# Substitutions in a nanobody against 5-oxoprolinase subunit PxpA

Target, 5-oxoprolinase subunit PxpA from Pseudomonadota: MPNLIPTTQQLHIDLNADLGEGSVNEEAILALVSSANIACGGHTGDERSMRQALHLAKRYGVAVGAHPSFPDREHFGRKPMQMASEQLLHSLQQQIQSLATIAAEVEIPLTHIKPHGALYNQAASDPQLAELIIELILSSGNIYKLFVLAGSKLATRARTAGIDVIEEAFADRRYRRDGSLVPRNMEGAVIEFIPDAIQQSLDLIQTNRIQSIEQEPITMHAQTLCVHGDGAHALSLIRQLKFAFADQQIQIHSYLTSPT

Starting nanobody, numbered sequentially along the chain: QWQLVESGGGLVQAGGSLRLSCTASGFDVSDYFNGWYRQTAGNEREWVALIARLGPINYADSVKGRFTISRDNAKNTVYLQMNSLKPEDTAVYYCTALGLTSSGDLKRYWGQGTPVTVSS

The two are predicted to dock like this:
């Protein structure tokens, strides 16, 4: 087939981080990213933390979204939780509404939802949980973009429902050949050597490929790249990513606030 | 086999009312997200109303307060009560159902549409 690609293309990516989770250096991280996911009372967070995160995001011009979870503070939303669908839906609606109320007071729009932890990971493949996430978005008026694991079945399911989907990849997580993330509790799940995380990110953006732990390449398309924001290591990773992206003429830009 | 059949469209004067019906066959509406979309010539279908599988209801801002969606599971029928109609509401109205198949795929079904014309 003939290639009808434009002669000039600007590579760009949204860079996102989780906020309101009690990590140090949140303001420094916010100054470097293009979007933020704010903990809204499920796994952590309260009115004070949400208000602080929203004020900082507004100050730095960062797009903001809700980061709802299973309501399990003890395990930080990282363990699967058995709940009736109606109870989980109600909890997620309350978490989003809590942030939305404060966002209105701060005068910053919420642009997206990114589920946290076990909710994110399970919804990526589980059809019943995917249906519940879809119900959450559609019943809220379909006004939020949804961050999903890139290439997941949830991406397809949510698009079929008419939801504006943003596919997400991870700078510092390792992948299995089926495109899923290596579980966080397994050895080697996190890429700790910063040059390797940078190379994974560049490979993704420039070639649409990521190397799996099985040493098989995965084709992957993503519009946002997550950087996990714990401590000085996270800040160093983000700074080195931004330097590498500038060196390779990759623009960090939020699709969430784009005029198109 | 699986069908959605709309009825109740027609011509009405501005300020008037219409009630659209959408009867499903081959599946139960209670297992699905049900909704209404509308389409004017040359434009994409525009969302109007949703009644979600678990019960939550929502409306597009342009119709909020004037339109009411409801569902009668015993009759396997979804309704759109349209009050205080405006010429801008003129469109072909489509009902839709969205839900999981047994294979875990999410599938959307559409009716054939029922035209609504609101004269000034």

All structures and effects on binding described here are computed predictions, not measurements.

1. L106E changes a CDR3 leucine that rests against target residues R157 and A161. The verdict is destabilizing for predicted binding, so the starting design remains the template, the best design so far and the basis of the next variant. No reliable bound arrangement emerges. Although glutamate could in principle pair with R157, the site probably favors nonpolar contact with the arginine's carbon stem.

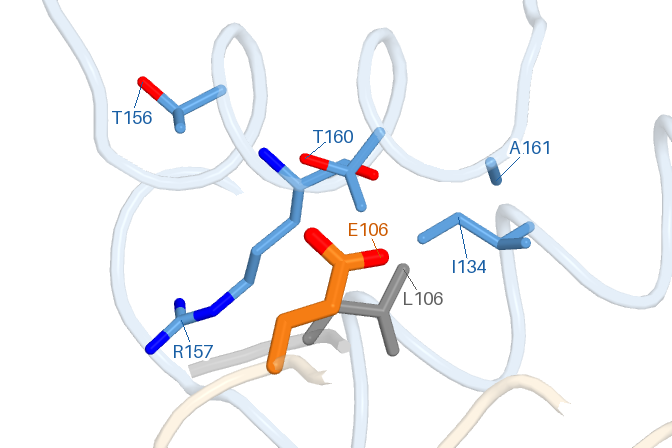
L106E laid onto the template's pose, with the old side chain gray, the new one orange and target residues, including R157, T160 and A161, blue. Dashes in these pictures mark polar contacts in a single prediction; some don't hold up in repeat predictions, and the text doesn't count them.

2. G104L adds a side chain to a CDR3 glycine whose backbone hydrogen-bonds to target R157. Predicted affinity declines from that of the template, and the binder's placement is uncertain. Glycine takes little room and allows unusual backbone angles, and the loop may need either property to offer this bond.

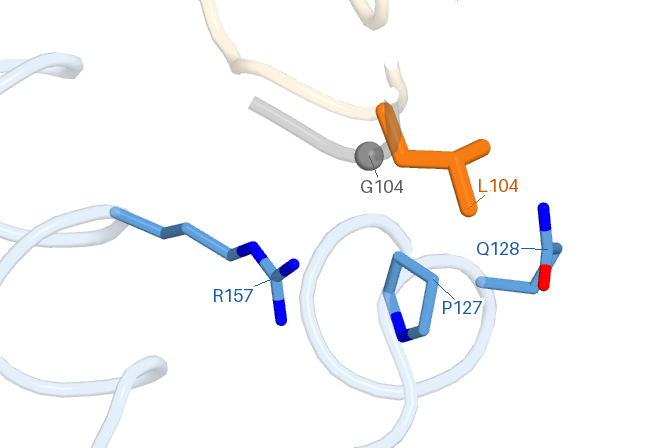
G104L beside target residues P127, Q128 and R157.

3. L50I replaces a CDR2 leucine, in contact with target L138, with its isomer. Modelled engagement of the target wanes, and the complex cannot be placed with confidence. Since size and hydrophobicity hardly change, shape is the likely cause: isoleucine branches closer to the backbone and may meet L138 less well.

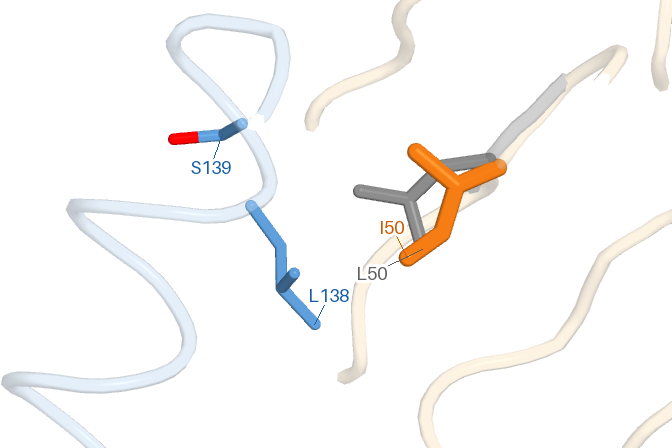
L50I laid onto the template's pose, near target L138 and S139.

4. L54H alters a CDR2 leucine that lies against target S85, L89 and E135 and hydrogen-bonds to E135 through its backbone. Introduced into this binder, the substitution is a setback for predicted binding. No dependable contacts can be assigned, but a flat, polar ring is plausibly a poor replacement for a compact aliphatic group.

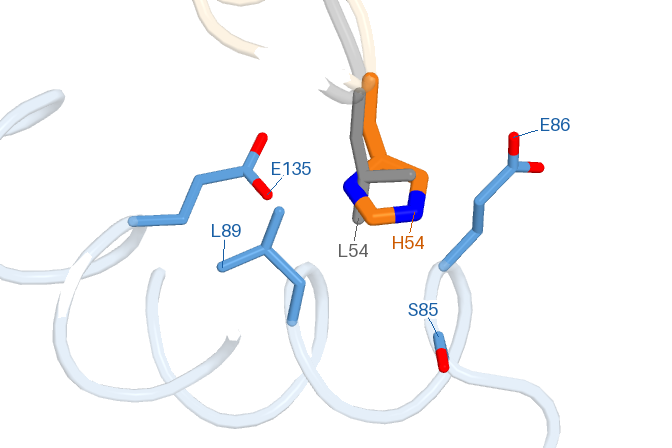
L54H with target residues S85, E86, L89 and E135.

5. L106D puts a short acidic side chain in place of the CDR3 leucine touching target R157 and A161. The computed change in binding is a decrease, with no well-defined complex. Aspartate and glutamate fare alike despite their different lengths, which suggests that the difficulty is the exchange of hydrocarbon for a carboxylate.

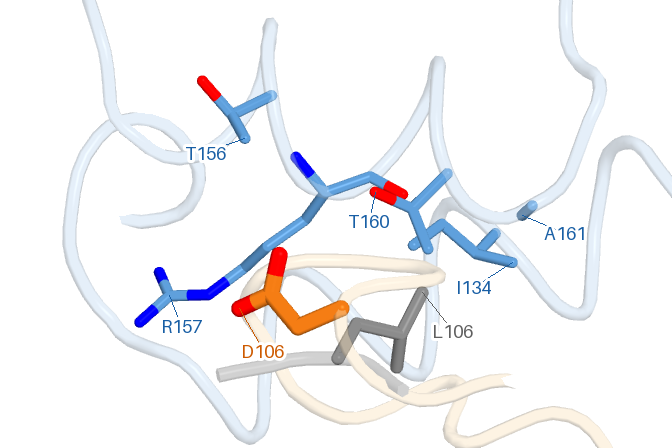
L106D overlaid on the template's pose, near target I134, R157, T160 and A161.

6. A52R lengthens a CDR2 alanine that sits against target E135. This variant is judged destabilizing for modelled binding, and its position on the target is unresolved. Opposite charges attract, but a salt bridge also needs suitable geometry. Where a methyl group already reaches the target helix, arginine probably lacks room.

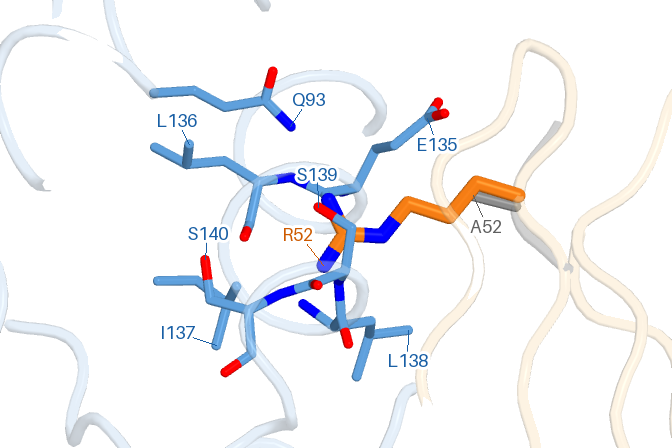
A52R overlaid on the template's pose, near target E135, L138 and S139.

7. L100D replaces the CDR3 leucine that covers target P127 and E131. Expected affinity falls below the template's, and no trustworthy binding mode is found. Loss of nonpolar contact with the proline ring and the glutamate's stem is a likely cause, to which repulsion from E131 may add.

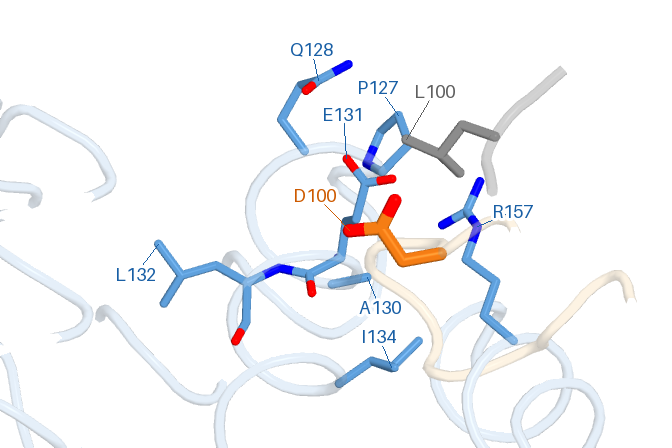
L100D laid onto the template's pose, near target P127, E131 and R157.

8. L100S exchanges the same leucine, over target P127 and E131, for a small, uncharged polar residue. Predicted engagement weakens, again without a reliable placement. Since serine brings no charge, repulsion alone cannot explain the results here, and the missing hydrophobic surface is the simpler inference.

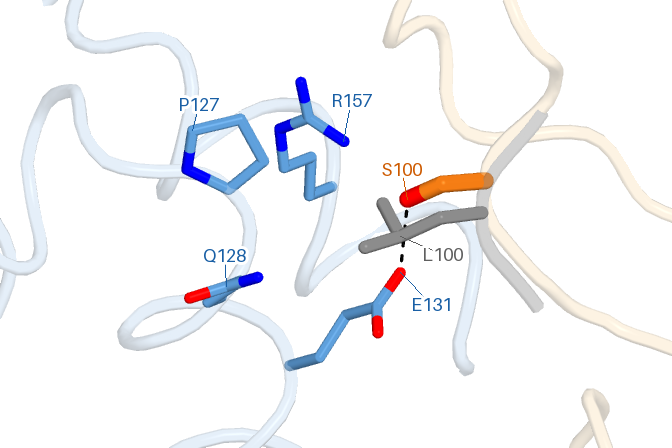
L100S beside target residues P127, Q128, E131 and R157.

9. L54R introduces a long cationic side chain at the CDR2 leucine that meets target S85, L89 and E135. In this binder it is a predicted setback, and the bound geometry is uncertain. The nearby target glutamates apparently do not make up for the loss of leucine's compact, nonpolar shape.

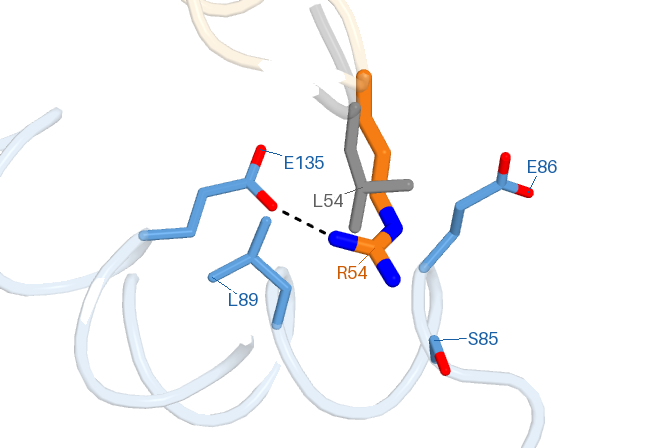
L54R near target S85, E86, L89 and E135.

10. F33E replaces the CDR1 phenylalanine that spans target E131, I134, E135 and L138. Computed binding decreases, and the model settles on no credible complex. The substitution probably carries a double cost, uncovering hydrophobic I134 and L138 while bringing a negative charge close to the glutamates on the same helix face.

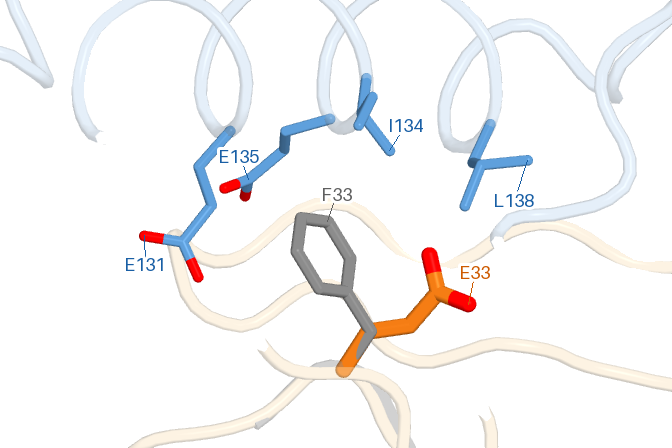
F33E overlaid on the template's pose, with target E131, I134, E135 and L138.

11. L54F places an aromatic ring where the CDR2 leucine contacts target S85, L89 and E135. The verdict is destabilizing for predicted binding, with no secure placement from which to read contacts. Hydrophobicity alone seems insufficient. Phenylalanine, histidine and arginine all differ from leucine in shape and reach, and each may disturb the backbone hydrogen bond to E135.

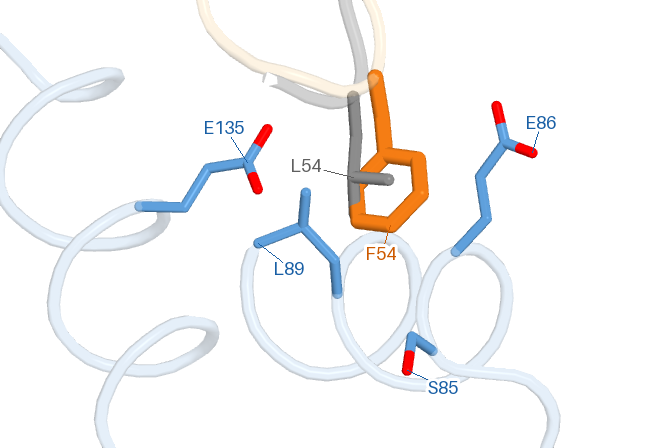
L54F alongside target S85, E86, L89 and E135.

12. L106M swaps the CDR3 leucine on target R157 and A161 for an unbranched nonpolar residue. Predicted affinity shows a large improvement over the template, and this variant takes its place. M106 lies against target E131, R157 and T160. Methionine keeps the nonpolar character that the acidic substitutions remove, and its reach and flexibility probably let it fit more closely between these helical residues.

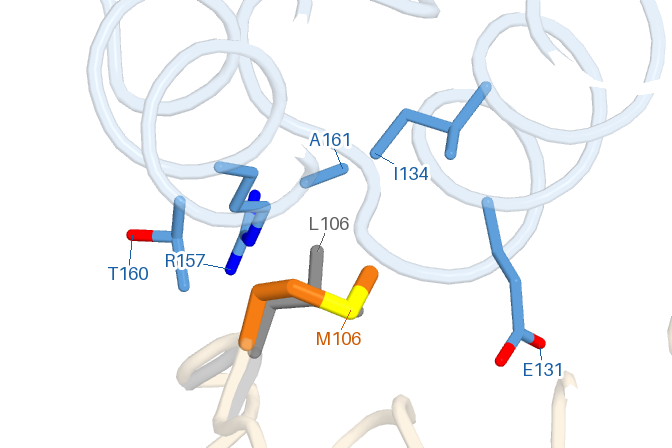
L106M among target residues E131, I134, R157, T160 and A161.

13. P56S, made in the template carrying M106, replaces a CDR2 proline that touches target S139. Modelled engagement strengthens, and the substitution is carried forward. S56 still touches S139, while binder A52 eases away from target E135 and binder L54 loses contact with target S85 and L89. These contacts do not explain the gain, though removing proline's backbone constraint may let the loop settle more comfortably.

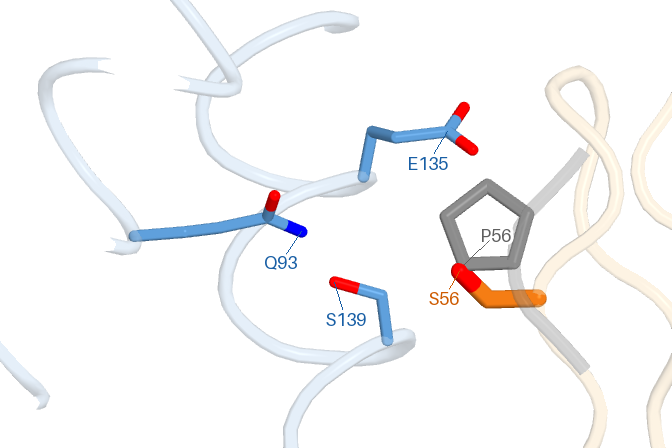
P56S with target residues Q93, E135 and S139.

14. R108Q changes the CDR3 arginine that hydrogen-bonds to the backbone of target A161. Introduced into the template, it sets predicted binding back, so arginine stays. Q108 only grazes target T160, and the shorter, neutral side chain probably cannot reach the A161 backbone. Binder A52 regains its contact with target E135, and binder L54 its contacts with target S85 and L89, but these evidently do not compensate.

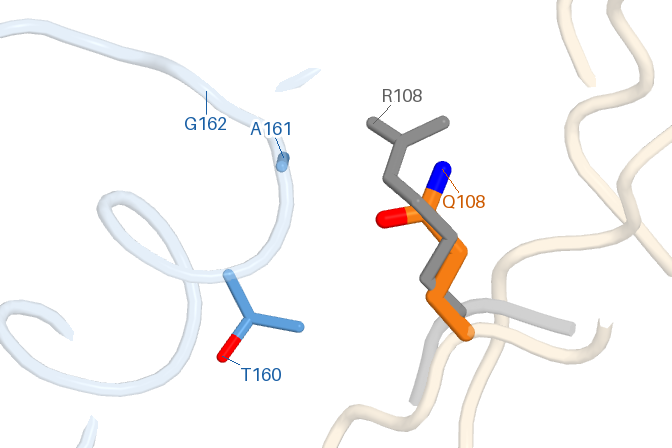
R108Q beside target T160, A161 and G162.

15. A52T enlarges the CDR2 alanine, which in the current template only brushes target E135. The computed change in binding is an increase, and T52 joins the template. It hydrogen-bonds to E135 and fits against target E135, L138 and S139. Threonine seems large enough to close the gap and supply a hydroxyl, yet small enough to avoid the crowding suspected for arginine.

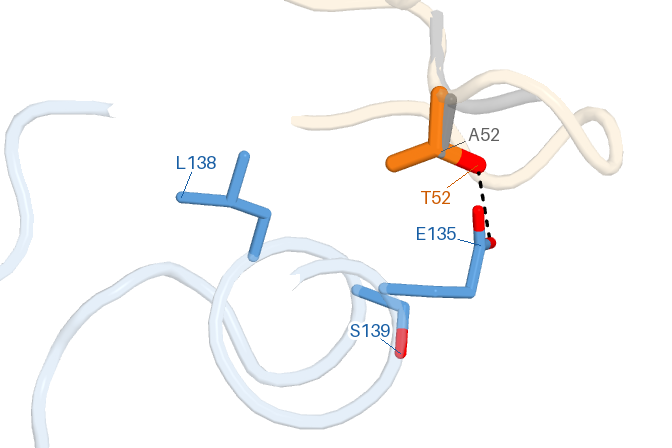
A52T with target residues E135, L138 and S139.

16. L100K puts a positive charge at the CDR3 leucine lying on target P127 and E131. The variant is strongly destabilizing for predicted binding and is not kept. No convincing complex is obtained, despite the possibility of pairing with E131. Acidic, neutral polar and basic replacements all fare worse than leucine, which points to a need for nonpolar packing here.

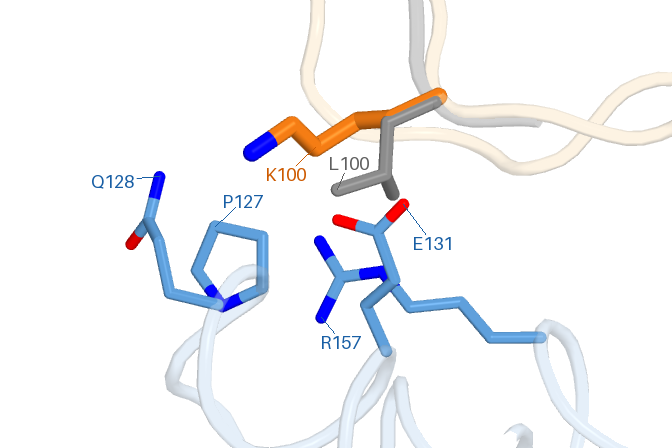
L100K near target P127, Q128, E131 and R157.

The best design of the series is A52T+P56S+L106M, which has a confidently modelled interface and is predicted to bind far better than the starting nanobody.

Final sequence: QWQLVESGGGLVQAGGSLRLSCTASGFDVSDYFNGWYRQTAGNEREWVALITRLGSINYADSVKGRFTISRDNAKNTVYLQMNSLKPEDTAVYYCTALGLTSSGDMKRYWGQGTPVTVSS

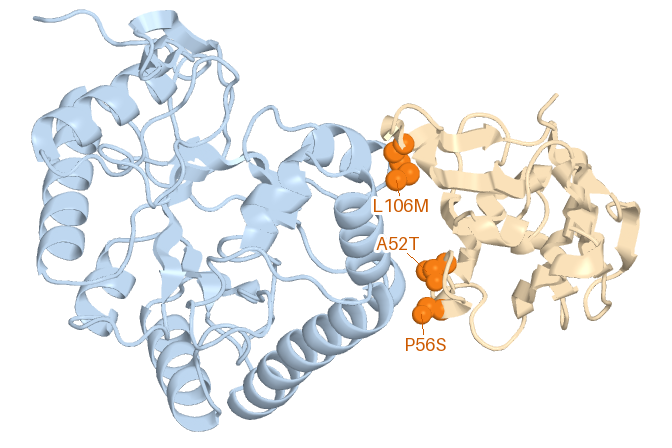
The whole final complex, with the target pale blue, the binder pale orange and the side chains of T52, S56 and M106 as orange spheres.

Against this largely helical surface of PxpA, the predictions favor well-fitted nonpolar side chains supported by specific polar bonds. Binder F33 lays an aromatic ring across target E131, I134, E135 and L138. Leucine is preferred at binder position 50 against target L138, at 54 against E135, and at 100 against P127 and E131. Position 106 favors flexible methionine, which in the final model contacts target R157 and T160. Binder L98 covers target T160 and A161, although no variant tests it.

Among polar contacts, the predictions favor a small hydroxyl-bearing threonine at binder position 52 for target E135, glycine at 104 for its backbone bond to target R157, and arginine at 108 to reach the backbone of target A161. Serine is preferred to proline at binder position 56. In the final model, binder R53 also forms a salt bridge with target E131 and binder N58 bonds to the backbone of target L138, but their importance is untested.

The predictions argue against placing charge at the binder's packing positions 33, 52, 54, 100 and 106, even where an opposite charge lies nearby on the target. They also disfavor bulk at 104, a small polar residue at 100, a shorter neutral one at 108, and changes of shape such as isoleucine at 50 or a ring at 54. The target's charged residues appear to serve as packing surfaces as well as electrostatic partners.